User: How can a nanobody grip a β-sheet surface where exposed nonpolar side chains lie among polar and charged ones? My target is a DUF4369 domain-containing protein from Flavobacteriales.

Target: MRYIIFIFLLFTTVVGAQFNSEYYINHSNDTIKGEVMGYNSNVVHFFVNNDIIKLKPKDIQSFVVNEDDKKVKYVTLKNNKNNFYEEAVVGPLSHYYLRTVNRYYNEKLVYSLLVKNDEIVYVNASNSKKRIAKLISDCPQLLKEWTETDKYPDYDIIKITEAYNECKR

Starting nanobody: QVQLQESGGGLVQAGGSLRLSCAASGSIPDIYTLTWYRQAPGKQREWVATMLPGEEPDYASSVEGRFTLSRDNAKNTVYLQMNSLKPEDTAVYYCNLYVDKVMYWGQGTQVTVSS

Predicted complex (target, then binder):
Amino acid sequence: MRYIIFIFLLFTTVVGAQFNSEYYINHSNDTIKGEVMGYNSNVVHFFVNNDIIKLKPKDIQSFVVNEDDKKVKYVTLKNNKNNFYEEAVVGPLSHYYLRTVNRYYNEKLVYSLLVKNDEIVYVNASNSKKRIAKLISDCPQLLKEWTETDKYPDYDIIKITEAYNECKR
Amino acid sequence: QVQLQESGGGLVQAGGSLRLSCAASGSIPDIYTLTWYRQAPGKQREWVATMLPGEEPDYASSVEGRFTLSRDNAKNTVYLQMNSLKPEDTAVYYCNLYVDKVMYWGQGTQVTVSS
């Protein structure tokens, strides 16, 4: 009985009280407020102006969805119009996630990527040490910390990305 | 008004298949959006699949390649074929129709996938 009441209240609060927590940015830089009905890396369905519309990466710049009481931003990247990327860190070096599926094995996949000067670099546990060193090489003190100490473990992509952006501030 | 009844849920072993049905009663225009959601105990509602009028279905990453959405307009019935089921697919599954600015919900059907 509690699940039925929760589901009904959730839908009524989403329609009646949800007024500006979710939105997308169109190619004219307009903010379009609505409600995210569902999404994956290739599409978002928005409830807006009493319609459910389907938006693909080529149709918009970005969207914001509310997940578990957090706002999560998804963006499109230059030179890739087929995916939405989850934004993690923004700056001179930016960090994103691509969440997708391996259709052959029916498995969810999460890719970590870094973007500098519009160049996309994928990183994982086996290559991150070398690839990140190249990306941060114009911050010599940080490069030394990354390569010669354990201050930034190679699985902590967010922290090293933030540190680089601090260096370039 | 429109009433929705889900059916086809049940207990199935991992790797198995189920076909859920959502039957609509009453007069339904030809133009509607169909969505499946699911909710596991203690979790928030999760989007599963949506089919807009005249469009191919779209799926959540967690089910793409395993689930197939279809409709039978002659019977006013929509189907969710679920293959290669996993324990994490265990949930109550709800169908939703959006038509003429009104959202209609079914009561839900339980799907339980044992390991």
């Amino acid at each position: 009985m509690r699940y039925i009441i929760f589901i009904f209240l959730l839908f009524t609060t989403v329609v009646g009280a949800q007024f500006n927590s979710e939105y997308y940015i169109n190619h004219s830089n307009d903010t379009i407020k609505g409600e995210v009905m569902g999404y994956n890396s290739n599409v978002v369905h928005f409830f807006v102006n009493n319609d459910i519309i389907k938006l693909k990466p080529k149709d918009i710049q970005s969207f914001v969805v509310n997940e578990d009481d957090k706002k999560v931003k998804y963006v499109t990247l230059k030179n890739n119009k087929n995916n939405f990327y989850e934004e993690a860190v923004v700056g001179p070096l930016s960090h994103y996630y691509l969440r997708t599926v391996n259709r052959y094995y029916n498995e969810k996949l999460v890719y970590s990527l870094l973007v500098k000067n519009d160049e996309i670099v994928y990183v994982n546990a086996s290559n991150s040490k070398k690839r990140i060193a190249k990306l941060i090489s114009d911050c010599p003190q940080l490069l030394k910390e990354w390569t010669e100490t354990d201050k930034y473990p190679d699985y902590d992509i967010i922290k090293i990305t933030e540190a680089y952006n601090e260096c370039k501030r | 008004q429109v009433q929705l009844q889900e059916s086809g849920g049940g207990l199935v072993q991992a790797g198995g298949s189920l076909r859920l049905s959502c039957a609509a009663s009453g007069s339904i225009p030809d133009i509607y959006t169909l969505t499946w959601y699911r909710q596991a105990p203690g979790k928030q509602r999760e989007w599963v699949a949506t089919m807009l009028p005249g469009e191919e279905p779209d799926y959540a990453s967690s089910v793409e390649g395993r689930f197939t959405l279809s409709r039978d307009n002659a019977k006013n019935t929509v189907y969710l074929q679920m293959n290669s089921l996993k324990p994490e697919d265990t949930a109550v599954y709800y169908c939703n129709l959006y038509v003429d600015k009104v959202m209609y919900w079914g009561q839900g059907t339980q799907v339980t996938v044992s390991s």

Advisor: It has to cover nonpolar surface without stranding polar groups away from water or a partner. Every structure here, and every gain, loss or tie, is computed rather than measured. Numbering runs sequentially along each chain, not by an antibody scheme.

User: The binder's Thr50, in CDR2, rests on target His45. Its Tyr98, in CDR3, touches target Phe47, Asn50 and Ile52 and hydrogen-bonds to the Asn50 backbone. Would Thr50→His + Tyr98→His hurt the binder's grip?

Advisor: Yes, predicted binding weakens greatly. No reliable bound structure emerges, so there are no new contacts to interpret. Histidine may crowd the space threonine occupies, but neither mutation can be blamed separately.

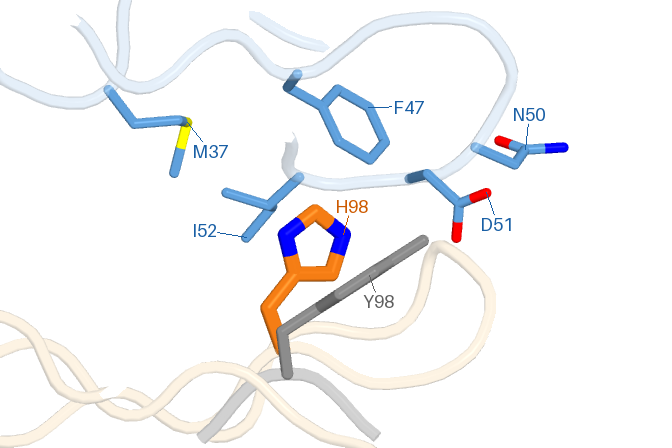
Tyr98→His is overlaid on the starting pose near target Phe47, Asn50 and Ile52, with the old side chain gray, the new one orange and target residues blue. Each close-up shows one of several predicted models, with close polar atoms joined by dashes; the discussion ignores those that don't recur across predictions.

User: Back on the starting design, Leu52 in CDR2 touches target His45 and Ile52, and Tyr98 sits as before. True or false: Leu52→Phe + Tyr98→Phe would favor binding.

Advisor: True, as predicted, and this variant becomes the parent sequence. Phe52 keeps leucine's partners and also reaches target Lys54. Phe98 gives up the hydrogen bond and lies against target Phe47, Asp51 and Ile52, while binder Thr33 loses touch with Ile52. Better aromatic packing may outweigh those losses, though either mutation could be responsible.

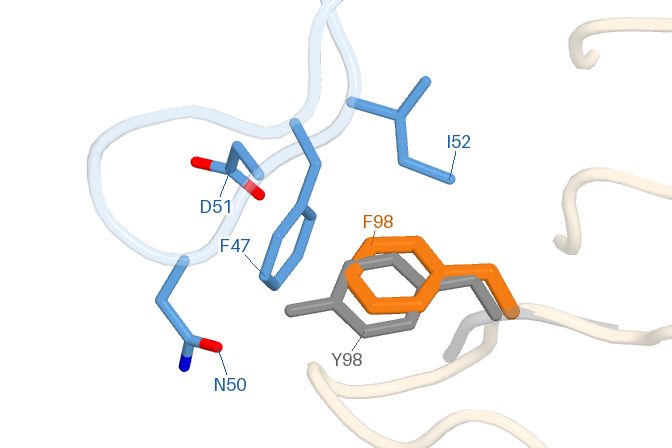
Tyr98→Phe is shown beside target Phe47, Asn50, Asp51 and Ile52.

User: Binder Ile31, in CDR1, has no lasting target contact. Should I expect Ile31→Asp to leave binding intact, or change it?

Advisor: Change it, for the better in the predictions, so Asp31 joins the parent sequence. It makes no consistent contact either, so the contacts don't explain the gain.

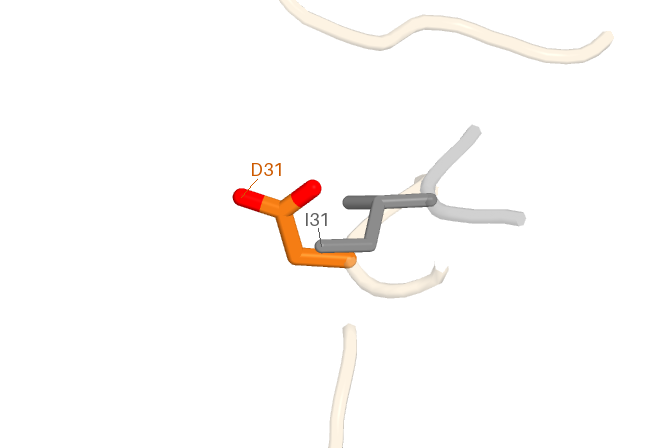
Ile31→Asp is shown with no target residue near enough to draw.

User: Met103 in CDR3 nestles against target Met37, Phe47 and Ile52. For Met103→Asp, which way does binding move, if at all?

Advisor: Downward: modelled binding deteriorates sharply. Aspartate holds none of those contacts, and the binder shifts position. A short, charged side chain probably cannot cover this nonpolar patch and is costly to strip of water.

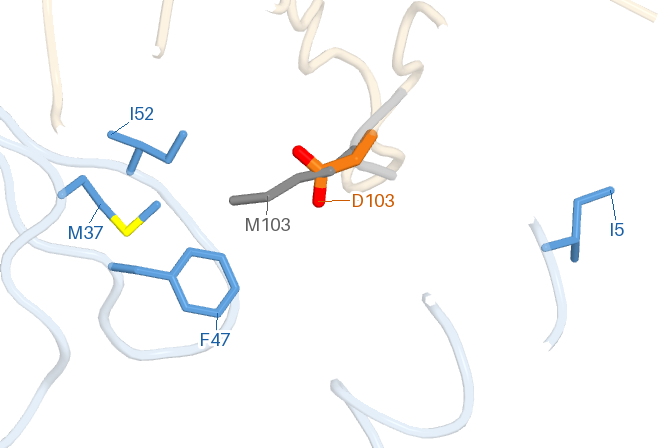
Met103→Asp is shown with target Ile5, Met37, Phe47 and Ile52.

User: In CDR3, Phe98 touches target Phe47, Asp51 and Ile52, while Val102 has no regular partner. Does Phe98→His + Val102→Gln improve complementarity?

Advisor: No, computed binding is about the same, and the parent sequence stays. His98 keeps Asp51 and Ile52, loses Phe47 and hydrogen-bonds to the target's Asn50 backbone. Gln102 finds no partner, but binder Lys101 gains a hydrogen bond to the target's Asn49 backbone. The polar contacts may offset the lost packing.

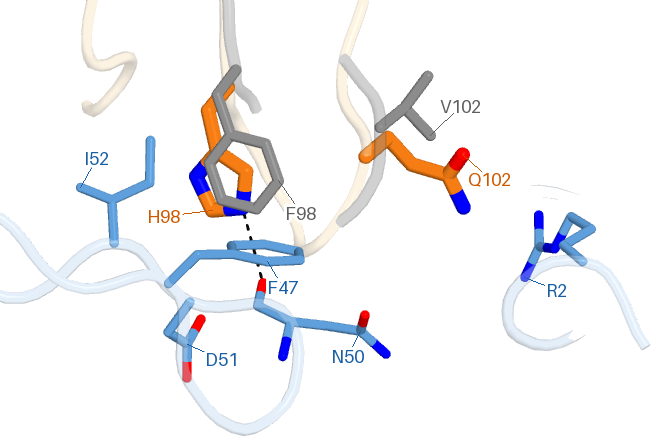
Phe98→His + Val102→Gln is shown with target Arg2, Phe47, Asn50, Asp51 and Ile52.

User: Would you expect Met103→Tyr, replacing the methionine on target Met37, Phe47 and Ile52, to loosen the binder's hold?

Advisor: Yes, the predicted hold loosens. Tyrosine still meets Phe47 and Ile52 but loses Met37. A rigid ring probably follows this surface less well than flexible methionine.

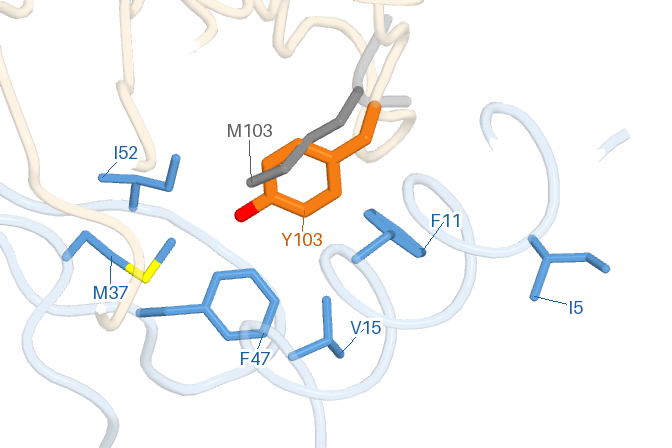
Met103→Tyr is shown among target residues including Met37, Phe47 and Ile52.

User: Binder Val102 has no persistent contact with the target. Would Val102→Pro hurt the grip?

Advisor: Yes, binding is expected to weaken greatly. Proline makes no steady contact either, so the cause is probably indirect. It restricts the backbone and removes an amide hydrogen, which could distort CDR3 beside Met103.

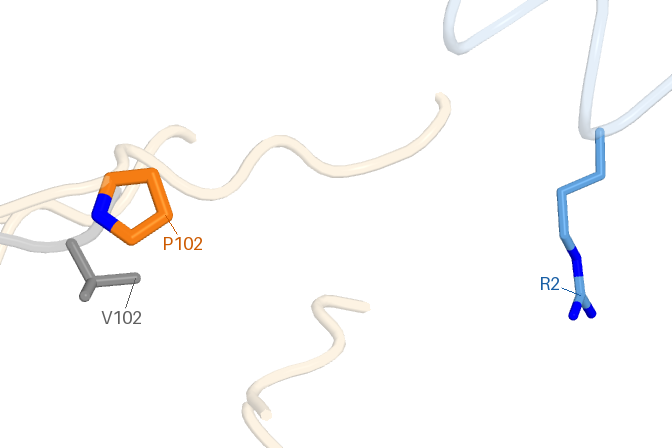
Val102→Pro is shown near target Arg2.

User: Binder Phe98 and Met103 share target Phe47 and Ile52, and also touch Asp51 and Met37, respectively. True or false: Phe98→Ala + Met103→Gln would favor binding over the parent sequence.

Advisor: False; it is predicted to disfavor binding. Ala98 only grazes Ile52, and Gln103 just brushes Phe47. Binder Phe52 picks up target Ile53, and Lys101 hydrogen-bonds to the target's Asn49 backbone, but these apparently cannot replace the lost nonpolar cover.

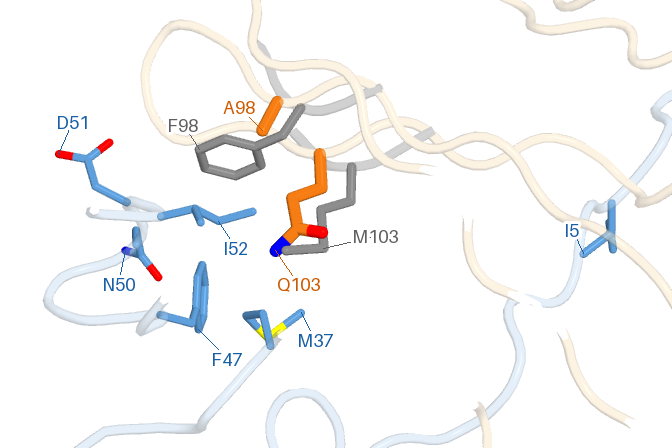
Phe98→Ala + Met103→Gln is shown with target Met37, Phe47, Asp51 and Ile52.

User: Tyr59 in CDR2 hydrogen-bonds through its backbone to target Asn40, and binder Phe98 covers target Phe47, Asp51 and Ile52. Should I expect Tyr59→Lys + Phe98→Gly to leave binding intact, or change it?

Advisor: Change it, much for the worse in the model. Lys59 preserves the backbone bond, but Gly98 loses its hold on the target. Binder Glu64 gains contact with target Val101, and binder Lys101 bonds to the target's Asn49 backbone. Losing the ring at 98 and loosening the loop is a plausible cause, although Lys59 may contribute.

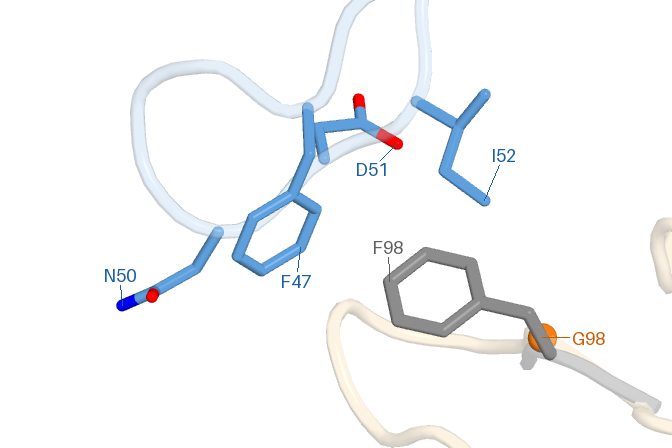
Phe98→Gly is shown beside target Phe47, Asn50, Asp51 and Ile52.

User: In CDR3, Lys101 touches target Asn50 and hydrogen-bonds to its backbone, while Met103 covers target Met37, Phe47 and Ile52. For Lys101→Tyr + Met103→Trp, what is the direction of any change?

Advisor: Downward: predicted binding falls steeply, and the binder cannot be placed with confidence. The large rings may not fit where flexible chains do, but their effects cannot be separated.

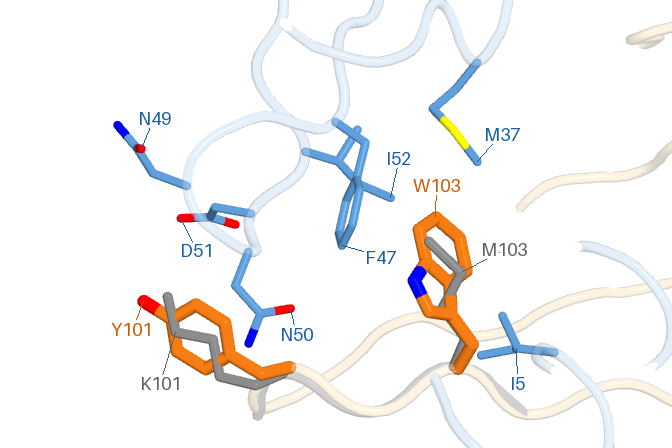
Lys101→Tyr + Met103→Trp is overlaid on the parent's pose near target Met37, Phe47, Asn50 and Ile52.

User: Binder Phe52 spans target His45, Ile52 and Lys54, whereas Val102 has no stable contact. Does Phe52→Leu + Val102→Pro improve complementarity?

Advisor: No, computed binding is far worse. Leu52 retains only His45, and Pro102 has no regular partner. Proline alone already causes a large predicted loss, so the cost of leucine's smaller footprint is unclear.

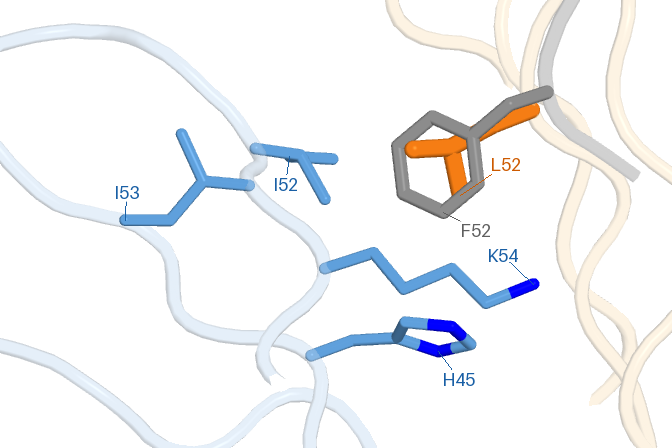
Phe52→Leu is shown with target His45, Ile52, Ile53 and Lys54.

User: Glu56 in CDR2 only skims target Lys54. Would you expect Glu56→Ser to loosen the hold?

Advisor: No, the predicted hold is essentially unchanged, and the parent sequence stays. Serine skims Lys54 too, and the backbone of binder Gly65 gains a hydrogen bond to target Asn106. The charge at 56 seems to contribute little.

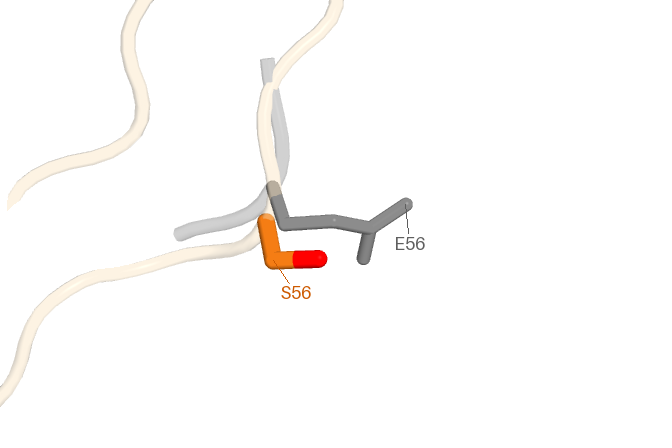
Glu56→Ser is shown with no target residue close enough to include.

User: Tyr104 in CDR3 makes no sustained target contact. Would Tyr104→Met hurt the grip?

Advisor: No, modelled binding holds about steady, and the mutation is not kept. Methionine does not engage the target either, which suggests this side chain lies outside the working interface.

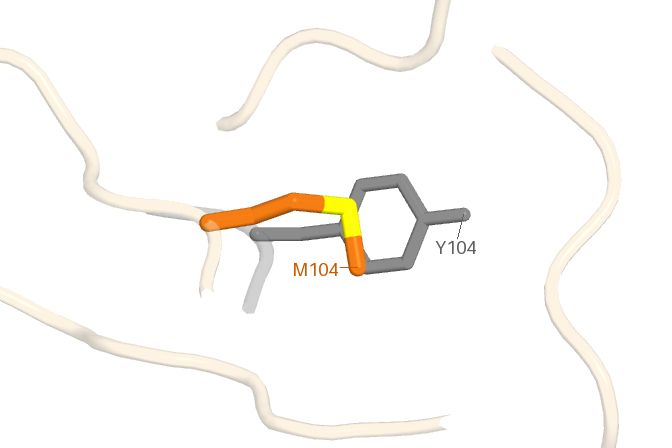
Tyr104→Met is shown with no target residue in drawing range.

User: In CDR2, Glu55 and Asp58 both form salt bridges with target Lys54. Asp58 also touches target Val43 and His45, hydrogen-bonding to the latter. True or false: Glu55→Gln + Asp58→Asn would favor binding.

Advisor: False; it strongly disfavors predicted binding, leaving no dependable bound structure. The amides keep roughly the same shapes but lack the charge, which suggests that attraction to Lys54 matters. Which acid matters more is unresolved.

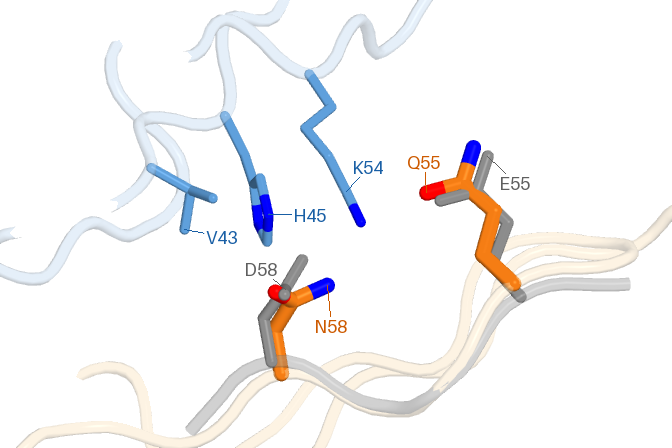
Glu55→Gln + Asp58→Asn is overlaid on the parent's pose beside target Val43, His45 and Lys54.

User: Binder Asp58 meets target Val43, His45 and Lys54, and binder Phe98 meets target Phe47, Asp51 and Ile52. Should I expect Asp58→Glu + Phe98→Tyr to leave binding intact, or change it?

Advisor: Change it, for the worse, by prediction. Glu58 keeps aspartate's interactions and adds packing against Lys54. Tyr98 keeps the ring's partners and hydrogen-bonds to the target's Asn50 backbone, while binder Gln44 bonds to the target's Asn66 backbone. These contacts don't account for the loss. Strain in the longer acid or the cost of burying a hydroxyl might.

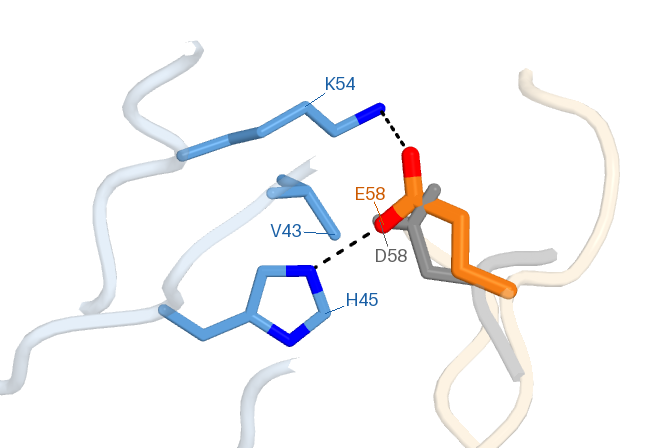
Asp58→Glu is shown with target Val43, His45 and Lys54.

User: Which design comes out best overall?

Advisor: The one carrying Ile31→Asp + Leu52→Phe + Tyr98→Phe, which is predicted to bind far better than the start and has a confidently modelled interface.

Its sequence: QVQLQESGGGLVQAGGSLRLSCAASGSIPDDYTLTWYRQAPGKQREWVATMFPGEEPDYASSVEGRFTLSRDNAKNTVYLQMNSLKPEDTAVYYCNLFVDKVMYWGQGTQVTVSS

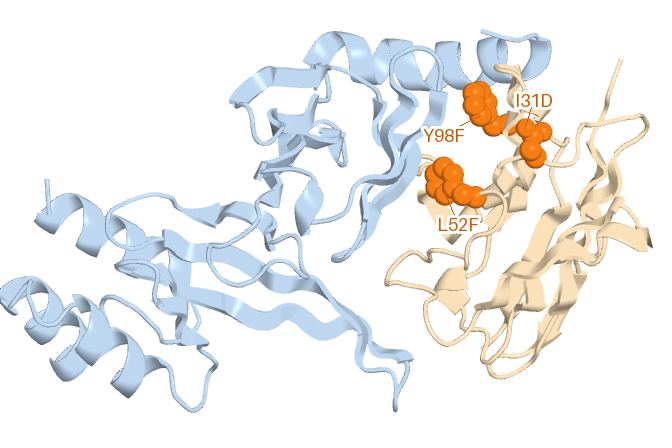
The whole final complex shows the target in pale blue, the binder in pale orange and the mutated side chains as orange spheres.

User: What does this target want from a binder?

Advisor: The predictions favor nonpolar cover over target Met37, Phe47 and Ile52, supplied by flexible methionine at binder position 103 and a ring at 98. Phenylalanine serves at 98, and histidine appears tolerated. Around target His45 and Lys54, they favor binder Phe52 with the acids Glu55 and Asp58. The evidence for 52, 55, 58 and 98 comes from paired mutations, whereas Asp31 helps on its own without a steady contact.

The binder's framework shares the modelled interface, though it is not varied here. Trp47 lies across target Met37, Gly38, Tyr39 and His45, Tyr37 hydrogen-bonds to the target's Met37 backbone, and Glu64 pairs with target Arg103.

Binder positions 56 and 104 appear to have some latitude. The predictions argue against aspartate or bulky rings at 103, tiny side chains at 98, proline at 102, and neutralizing Glu55 and Asp58 together.